The binder covered a patch of inosine triphosphate pyrophosphatase made up of an exposed β-strand edge, the helix at the enzyme's C-terminus and part of a second helix nearby. All structures and binding effects described here were computed rather than measured, and they may be mistaken.

Target sequence: MALYFVTGNKNKLIELKKILDIEIESITFDIPEIQGEPYDIIIEKAKYIANKTQKRILVEDTSLCFNALGSMPGPYVKSFMEKIGSEGLYKMLGSFDDKTCYALCLFAYCEPDNDPIIFEGKCNGTIVKPYYDENGKNPGFGWDNIFQPDNYDKTFAELYNDVKNKISHRYLALQKLSNFLKHNF

Starting binder, an 88-residue miniprotein: GARVYGVDEEDLKRMVRELLEPEDAEEVLKKVEELKKTGKPFELKVADNQRVVAYLHINKKGNEYVVLDLIDEETGKVVKRLLLIKKR

The predicted pose of the binder on its target:
Amino acid sequence: MALYFVTGNKNKLIELKKILDIEIESITFDIPEIQGEPYDIIIEKAKYIANKTQKRILVEDTSLCFNALGSMPGPYVKSFMEKIGSEGLYKMLGSFDDKTCYALCLFAYCEPDNDPIIFEGKCNGTIVKPYYDENGKNPGFGWDNIFQPDNYDKTFAELYNDVKNKISHRYLALQKLSNFLKHNF
Amino acid sequence: GARVYGVDEEDLKRMVRELLEPEDAEEVLKKVEELKKTGKPFELKVADNQRVVAYLHINKKGNEYVVLDLIDEETGKVVKRLLLIKKR
């Protein structure tokens, strides 16, 4: 029985195939944006899609959580990036002394009519002034240029991929997901 | 339903310590190590009218998992389940 990754992003599927070394397909599925805590959101999405499609479903959600803002923007970070960019996200903490944050990646694996299984990756860090390279460009993607992981003096946008991949929220979640899938497929 | 997590050893320790009072958490973690060695399931009453139940489960491929359930005594329902693959 194949596993279906819910994504419209071909690059995410290609990356996942390399890491998981299993037969995985992609599907797209339009659902309304769900309000709530990251765990509740991904559980509801995974259950709904698995039950509707009658397929083994994998969902991925990313949150960027500012401790001074009660973990906001949290699961809504994509919308914030689209509207105000990483510059705007950085400015949201301008009046707060506490610049600490965490990046959260959740994967949910769900079989039809079953509870989802959640795989969590969390990377603590600090929001810093946006980094731009010598050409004035963000060398990372998304909010990478404002997120400085704990124990490093560089943002995600500045770290080499092999360094980032040891500590990132996404790779931490993927390691656990990969282990689970190898033992169950 | 219950929230079910696929975890590694560090997650298990962190989550147990987050979910339970310190004394309960350390007792549970000690019992999990015993379970991994002996295969003997355990049940412990913990604070806030809850209990922890843990056992080994063997899936269809013959792989062993530690299953750790946090149960609300009032409802009798599993609130959280942690699934740890027992490495050989």
């Amino acid at each position: 029985m194949a596993l279906y990754f819910v994504t419209g992003n071909k690059n995410k599927l290609i990356e996942l195939k390399k890491i998981l070394d299993i037969e995985i397909e992609s599907i797209t599925f339009d659902i309304p944006e769900i309000q709530g805590e990251p765990y509740d959101i991904i559980i509801e999405k995974a259950k709904y899609i698995a039950n509707k499609t009658q397929k083994r479903i994998l969902v991925e959600d990313t949150s960027l959580c500012f401790n001074a803002l009660g973990s906001m923007p949290g699961p809504y970070v994509k919308s914030f990036m689209e509207k105000i960019g990483s510059e705007g996200l950085y400015k949201m903490l301008g009046s707060f002394d506490d610049k600490t944050c965490y990046a959260l990646c959740l994967f949910a694996y769900c079989e039809p009519d079953n509870d989802p299984i959640i795989f969590e990756g969390k990377c603590n860090g600090t929001i810093v002034k946006p980094y731009y390279d010598e050409n004035g460009k963000n060398p990372g993607f998304g909010w990478d240029n404002i997120f400085q992981p704990d124990n490093y003096d560089k943002t995600f946008a500045e770290l080499y991929n092999d360094v980032k991949n040891k500590i990132s929220h996404r790779y931490l979640a993927l390691q656990k997901l990969s282990n689970f899938l190898k033992h169950n497929f | 339903g219950a929230r079910v997590y696929g975890v590694d050893e560090e997650d298990l320790k962190r989550m147990v310590r987050e979910l339970l009072e310190p004394e309960d958490a350390e007792e549970v973690l000690k019992k999990v190590e015993e379970l991994k060695k002996t295969g003997k399931p355990f049940e412990l009453k913990v604070a806030d009218n809850q209990r922890v139940v843990a056992y080994l489960h063997i899936n269809k491929k013959g792989n062993e998992y530690v299953v750790l359930d946090l149960i609300d005594e009032e409802t009798g329902k599993v609130v959280k389940r942690l699934l740890l693959i027992k490495k050989r």

At the outset, the binder's first strand paired with target I118 through the backbones of V4 and G6. Binder R3, D11 and R14 formed salt bridges with target D40, K176 and E120, respectively. Further along the binder's sheet, N59, K61, N63 and Y65 hydrogen-bonded to the target's tail, K182 to F185. Each trial added mutations to the running best and was compared with it.

Trial 1, G1D/Y5W, ranked worse. At the binder's N-terminus, D1 gained a salt bridge with target K47 but sat near the like charge of D115. In the first strand, W5 kept the tyrosine's contacts with target Y39 and I118 and also reached E120. Repulsion or the larger ring may have outweighed these gains.

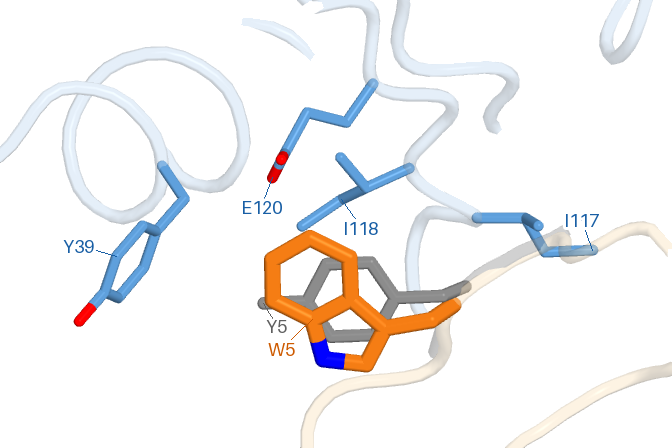
Y5W near target Y39, I117, I118 and E120, with the old side chain gray, the new one orange and target residues blue. Here and below, any dashes link polar atoms that lie close in one sampled model; only those that persist from model to model count as bonds in the text.

In trial 2, V7D gave a poorer predicted binder. The valine, in the loop after the first strand, had only grazed target K176, whereas the aspartate lay against K176 and N179. The binder also moved, so that R3 took over backbone pairing from V4, bonding to target P116 and I118. R3 lost its salt bridge with D40, which may have been the cost.

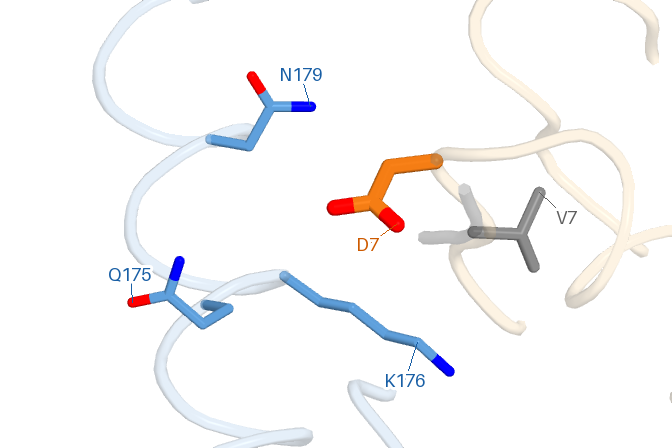
V7D with target Q175, K176 and N179.

R3F/M15Y, in trial 3, was inferior by the score. F3 still rested against target I43 but could not replace the arginine's salt bridge with D40. Y15, in the binder's first helix, hydrogen-bonded to target Y39 and E120, where methionine had merely brushed E120. Those bonds apparently did not make up for the lost charge pair.

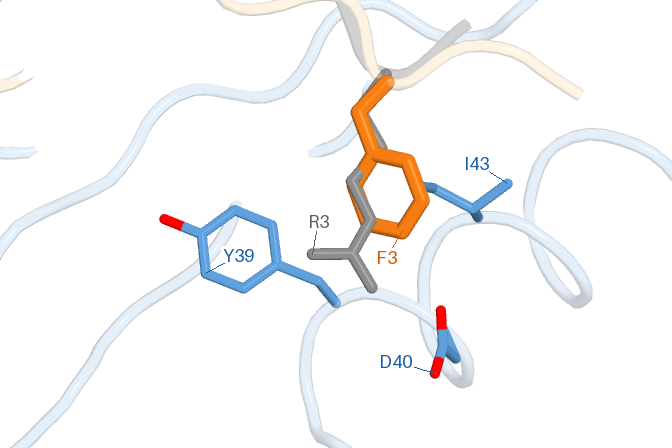
R3F beside target Y39, D40 and I43.

Trial 4 combined R3F/V7D and ranked better, becoming the running best. The first strand slid along the target's edge: F3 left D40 and I43, lay against D115 and I117, and paired its backbone with P116 and I118. Binder A2 settled against target I43 and P116. Y5 left Y39, bonded to the I118 backbone and sat among I117, F119, K176 and F180, with a hydrogen bond to N179. D7 touched K176 and also hydrogen-bonded to N179. Both mutations had appeared in losing designs, so they probably worked together, the phenylalanine suiting a strand register that the aspartate encouraged.

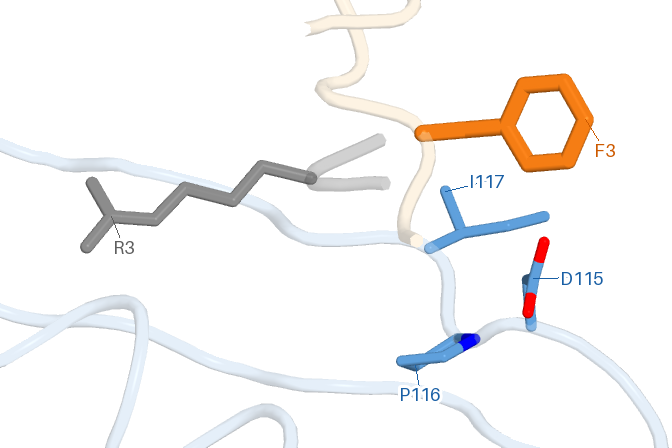
R3F with target D115, P116 and I117, the old binder laid onto the new pose.

With F3E/I85P, trial 5 ranked far worse, and the binder could no longer be placed reliably. Glutamate would put an acid beside target D115, where the ring had been. Proline would remove a backbone NH from the binder's fifth strand, where I85 had touched target H183. Either could have been responsible.

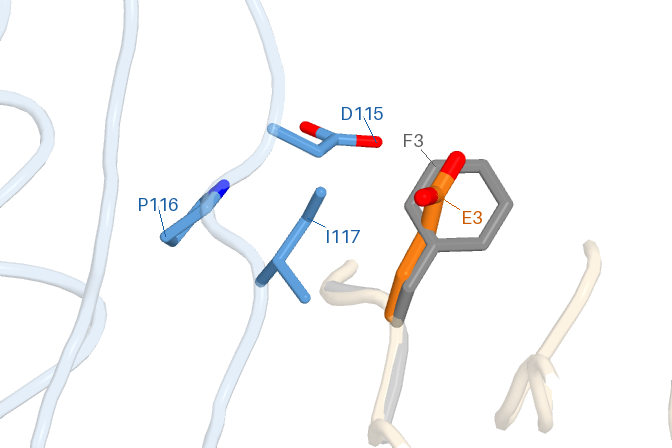
F3E next to target D115, P116 and I117.

Trial 6, F3W/Y5A, produced a far poorer predicted binder, with no dependable binding geometry. Alanine removed the ring that had nestled against target F119 and F180, probably leaving a hydrophobic gap, while tryptophan added bulk near D115 and I117.

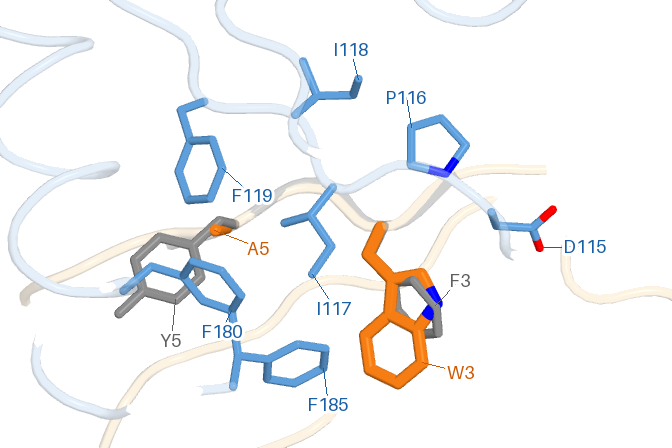
Y5A and F3W along target D115 to F119, with F180 and F185.

G1F/D11N was far inferior by the score in trial 7, again leaving the binder's position uncertain. G1 had only skimmed the target around D115, whereas D11 had held a salt bridge with K176 that neutral asparagine cannot form. That loss is a plausible cause, though the bulky new terminus may have contributed.

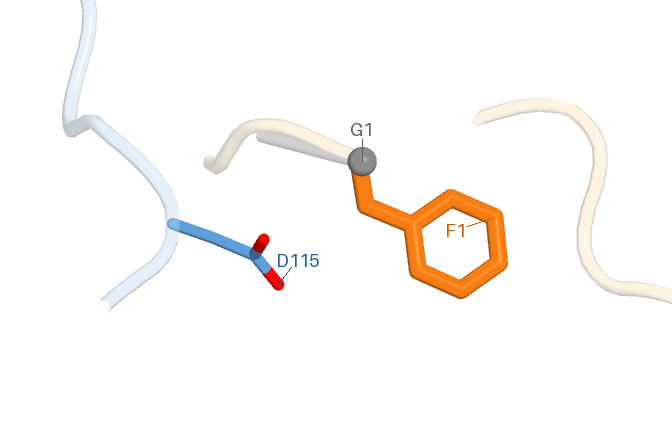
G1F near target D115.

Trial 8 introduced A2G/L83Y and ranked far worse. Without the alanine's methyl group, position 2 made only glancing contact with target I43 and P116, and the more flexible glycine may have loosened the start of the strand. In the fifth strand, Y83 touched target I117 as leucine had. Binder Y5 also lost its hydrogen bond to N179.

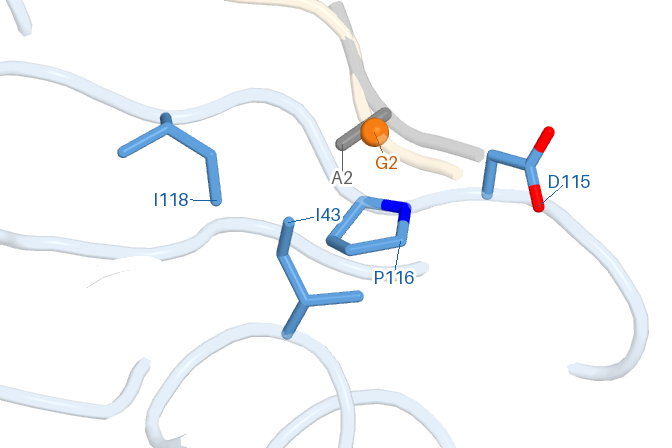
A2G among target I43, D115, P116 and I118.

In trial 9, M15Y/Y55R made a better predicted binder, and both mutations were carried forward. In this register M15 had no consistent contact with the target, but the tyrosine hydroxyl could reach K176 and hydrogen-bond to it. Position 55, in the third strand, stayed off the interface with either residue, and Y5 lost its bond to N179. The new bond to K176 is the visible gain, but an indirect effect of R55 cannot be excluded.

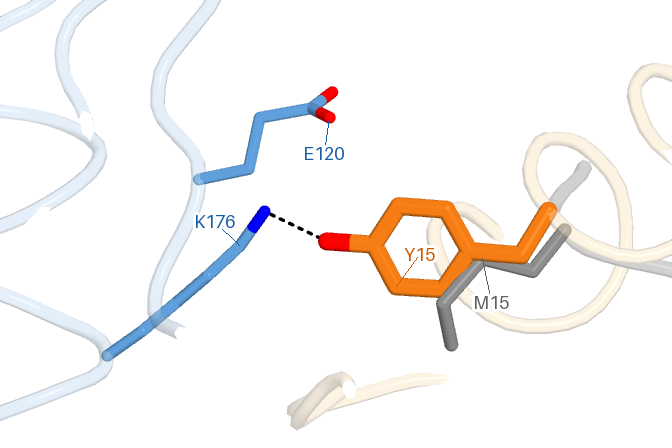
M15Y with target E120 and K176.

D69T alone, in trial 10, was superior by the score and became the running best. Neither residue at this fourth-strand position engaged the target, yet binder R81 gained a salt bridge with target D115. Removing the acid may have freed that arginine, and threonine also suits a β-strand better than aspartate does.

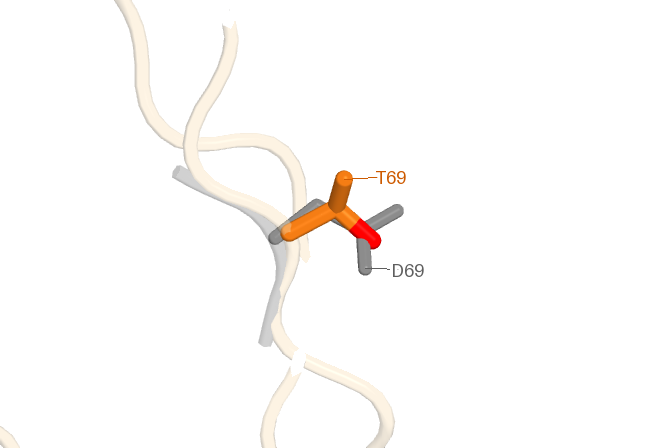
D69T, with no target residue close enough to be drawn.

Trial 11, F3R/Y5V, ranked far worse and yielded no trustworthy placement. Arginine replaced the ring beside target D115, and valine was presumably too short to fill the tyrosine's place against F119, K176 and F180. As in trial 6, shrinking position 5 while changing position 3 coincided with loss of the pose.

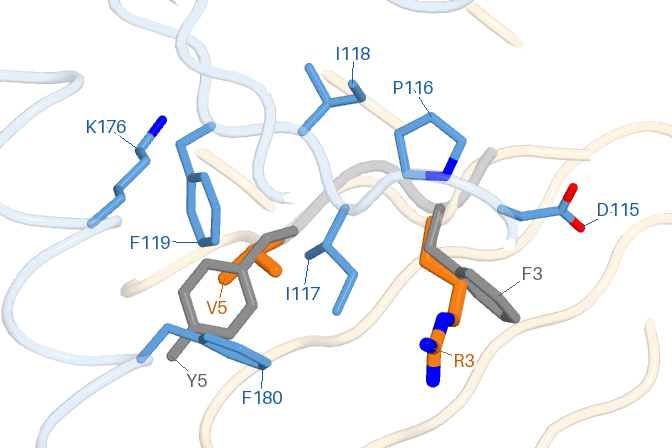
Y5V and F3R along target D115 to F119, with K176 and F180.

A2P/F3W gave a far poorer predicted binder in trial 12. P2 kept the contact with target I43 but lost P116. W3 preserved the backbone pairing, its side chain now touching I117 instead of D115, and G1 gained a backbone bond to D115. These modest changes do not explain so large a drop, though proline's rigidity or tryptophan's bulk might. Because the pose survived with W3, its loss in trial 6 more likely involved Y5A.

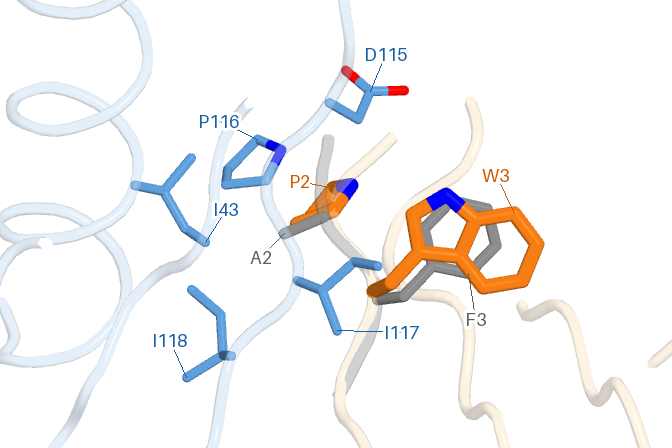
F3W and A2P near target I43 and D115 to I118.

In trial 13, G1V ranked about the same and was not kept. Like glycine, valine only skirted target I43, K47, D115 and P116. New contacts from binder A2 to I118 and from F3 to I117 brought no evident benefit.

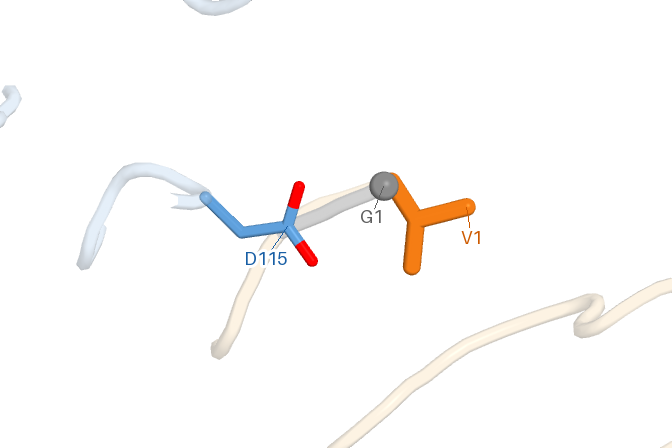
G1V beside target D115.

Trial 14, N63D/R81L, was far inferior by the score. N63, in the fourth strand, had lain against target H183 and hydrogen-bonded to its backbone. Aspartate, which lacks the amide donor, scarcely reached that residue. L81 gave up the salt bridge with D115 and found no other partner. Both losses could have mattered.

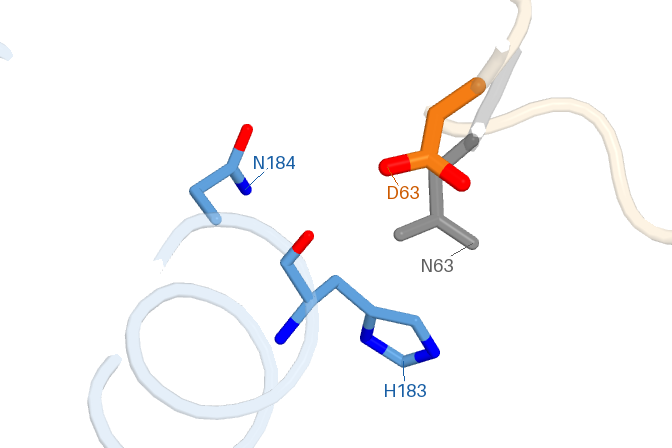
N63D with target H183 and N184.

A2G/F3R ranked worse in trial 15. Glycine again slackened the contact with target I43 and P116. R3 retained the backbone pairing and touched I117, but formed no salt bridge with D115, and binder R81 lost its own. The pose survived with R3, which points toward Y5V in trial 11.

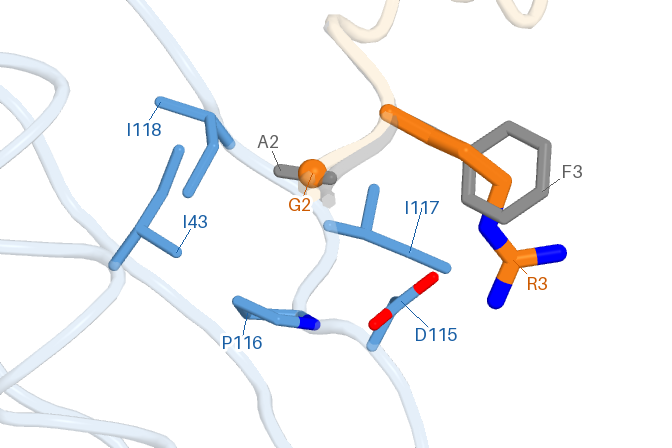
F3R and A2G near target I43 and D115 to I118.

Trial 16, G1L, left the ranking essentially unchanged, and the running best stood. Leucine made the same fleeting contacts as glycine, suggesting that this terminus offered little surface to bury.

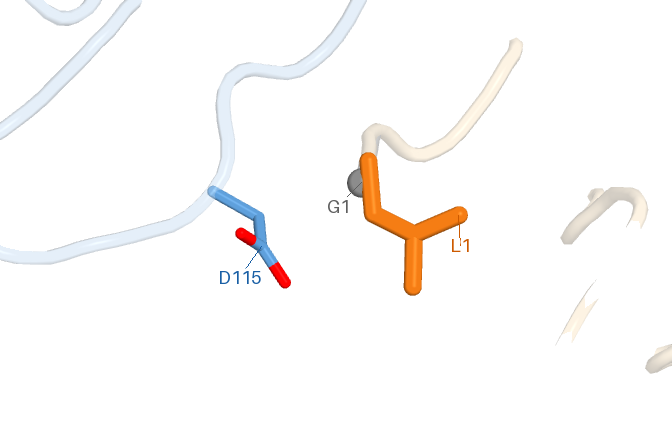
G1L beside target D115.

The overall best was the design from trial 10, carrying R3F/V7D/M15Y/Y55R/D69T. It ranked far better than the start, and its interface was predicted with confidence.

Final binder: GAFVYGDDEEDLKRYVRELLEPEDAEEVLKKVEELKKTGKPFELKVADNQRVVARLHINKKGNEYVVLTLIDEETGKVVKRLLLIKKR

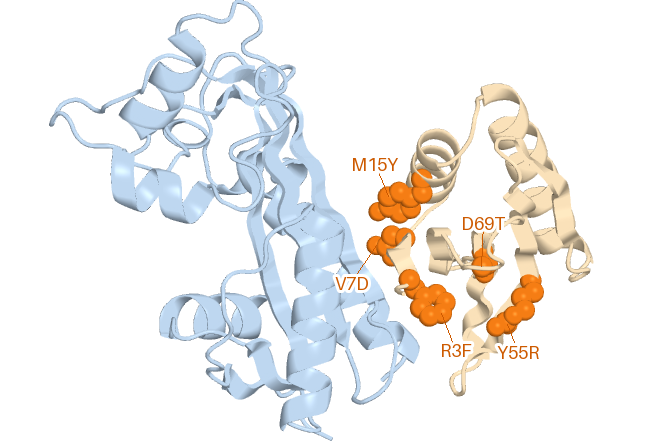
The whole final complex, with the target pale blue, the binder pale orange and the side chains that differ from the start as orange spheres.

On this target, the predictions favor an edge strand paired with P116 and I118 through binder positions 3 and 5. They favor alanine at 2 against target I43 and P116, phenylalanine at 3 together with aspartate at 7, and tyrosine at 5 against target F119 and F180. Around target K176 and N179, the preferred binder side chains were acids or hydrogen-bond partners: D7, D11 and Y15. Target D115 and E120 were met by binder R81 and R14, and threonine outranked aspartate at binder position 69. The target's tail was held by hydrogen bonds from binder N59, K61, N63 and Y65, though only N63 was varied.

The predictions argue against small residues at binder position 5, glycine or proline at 2, replacing F3 in this register, proline at 85, and removing the charges of D11 or R81 or the amide of N63. All of those changes came in pairs, so their individual costs remain inferences. Aliphatic side chains at position 1 offered no predicted gain.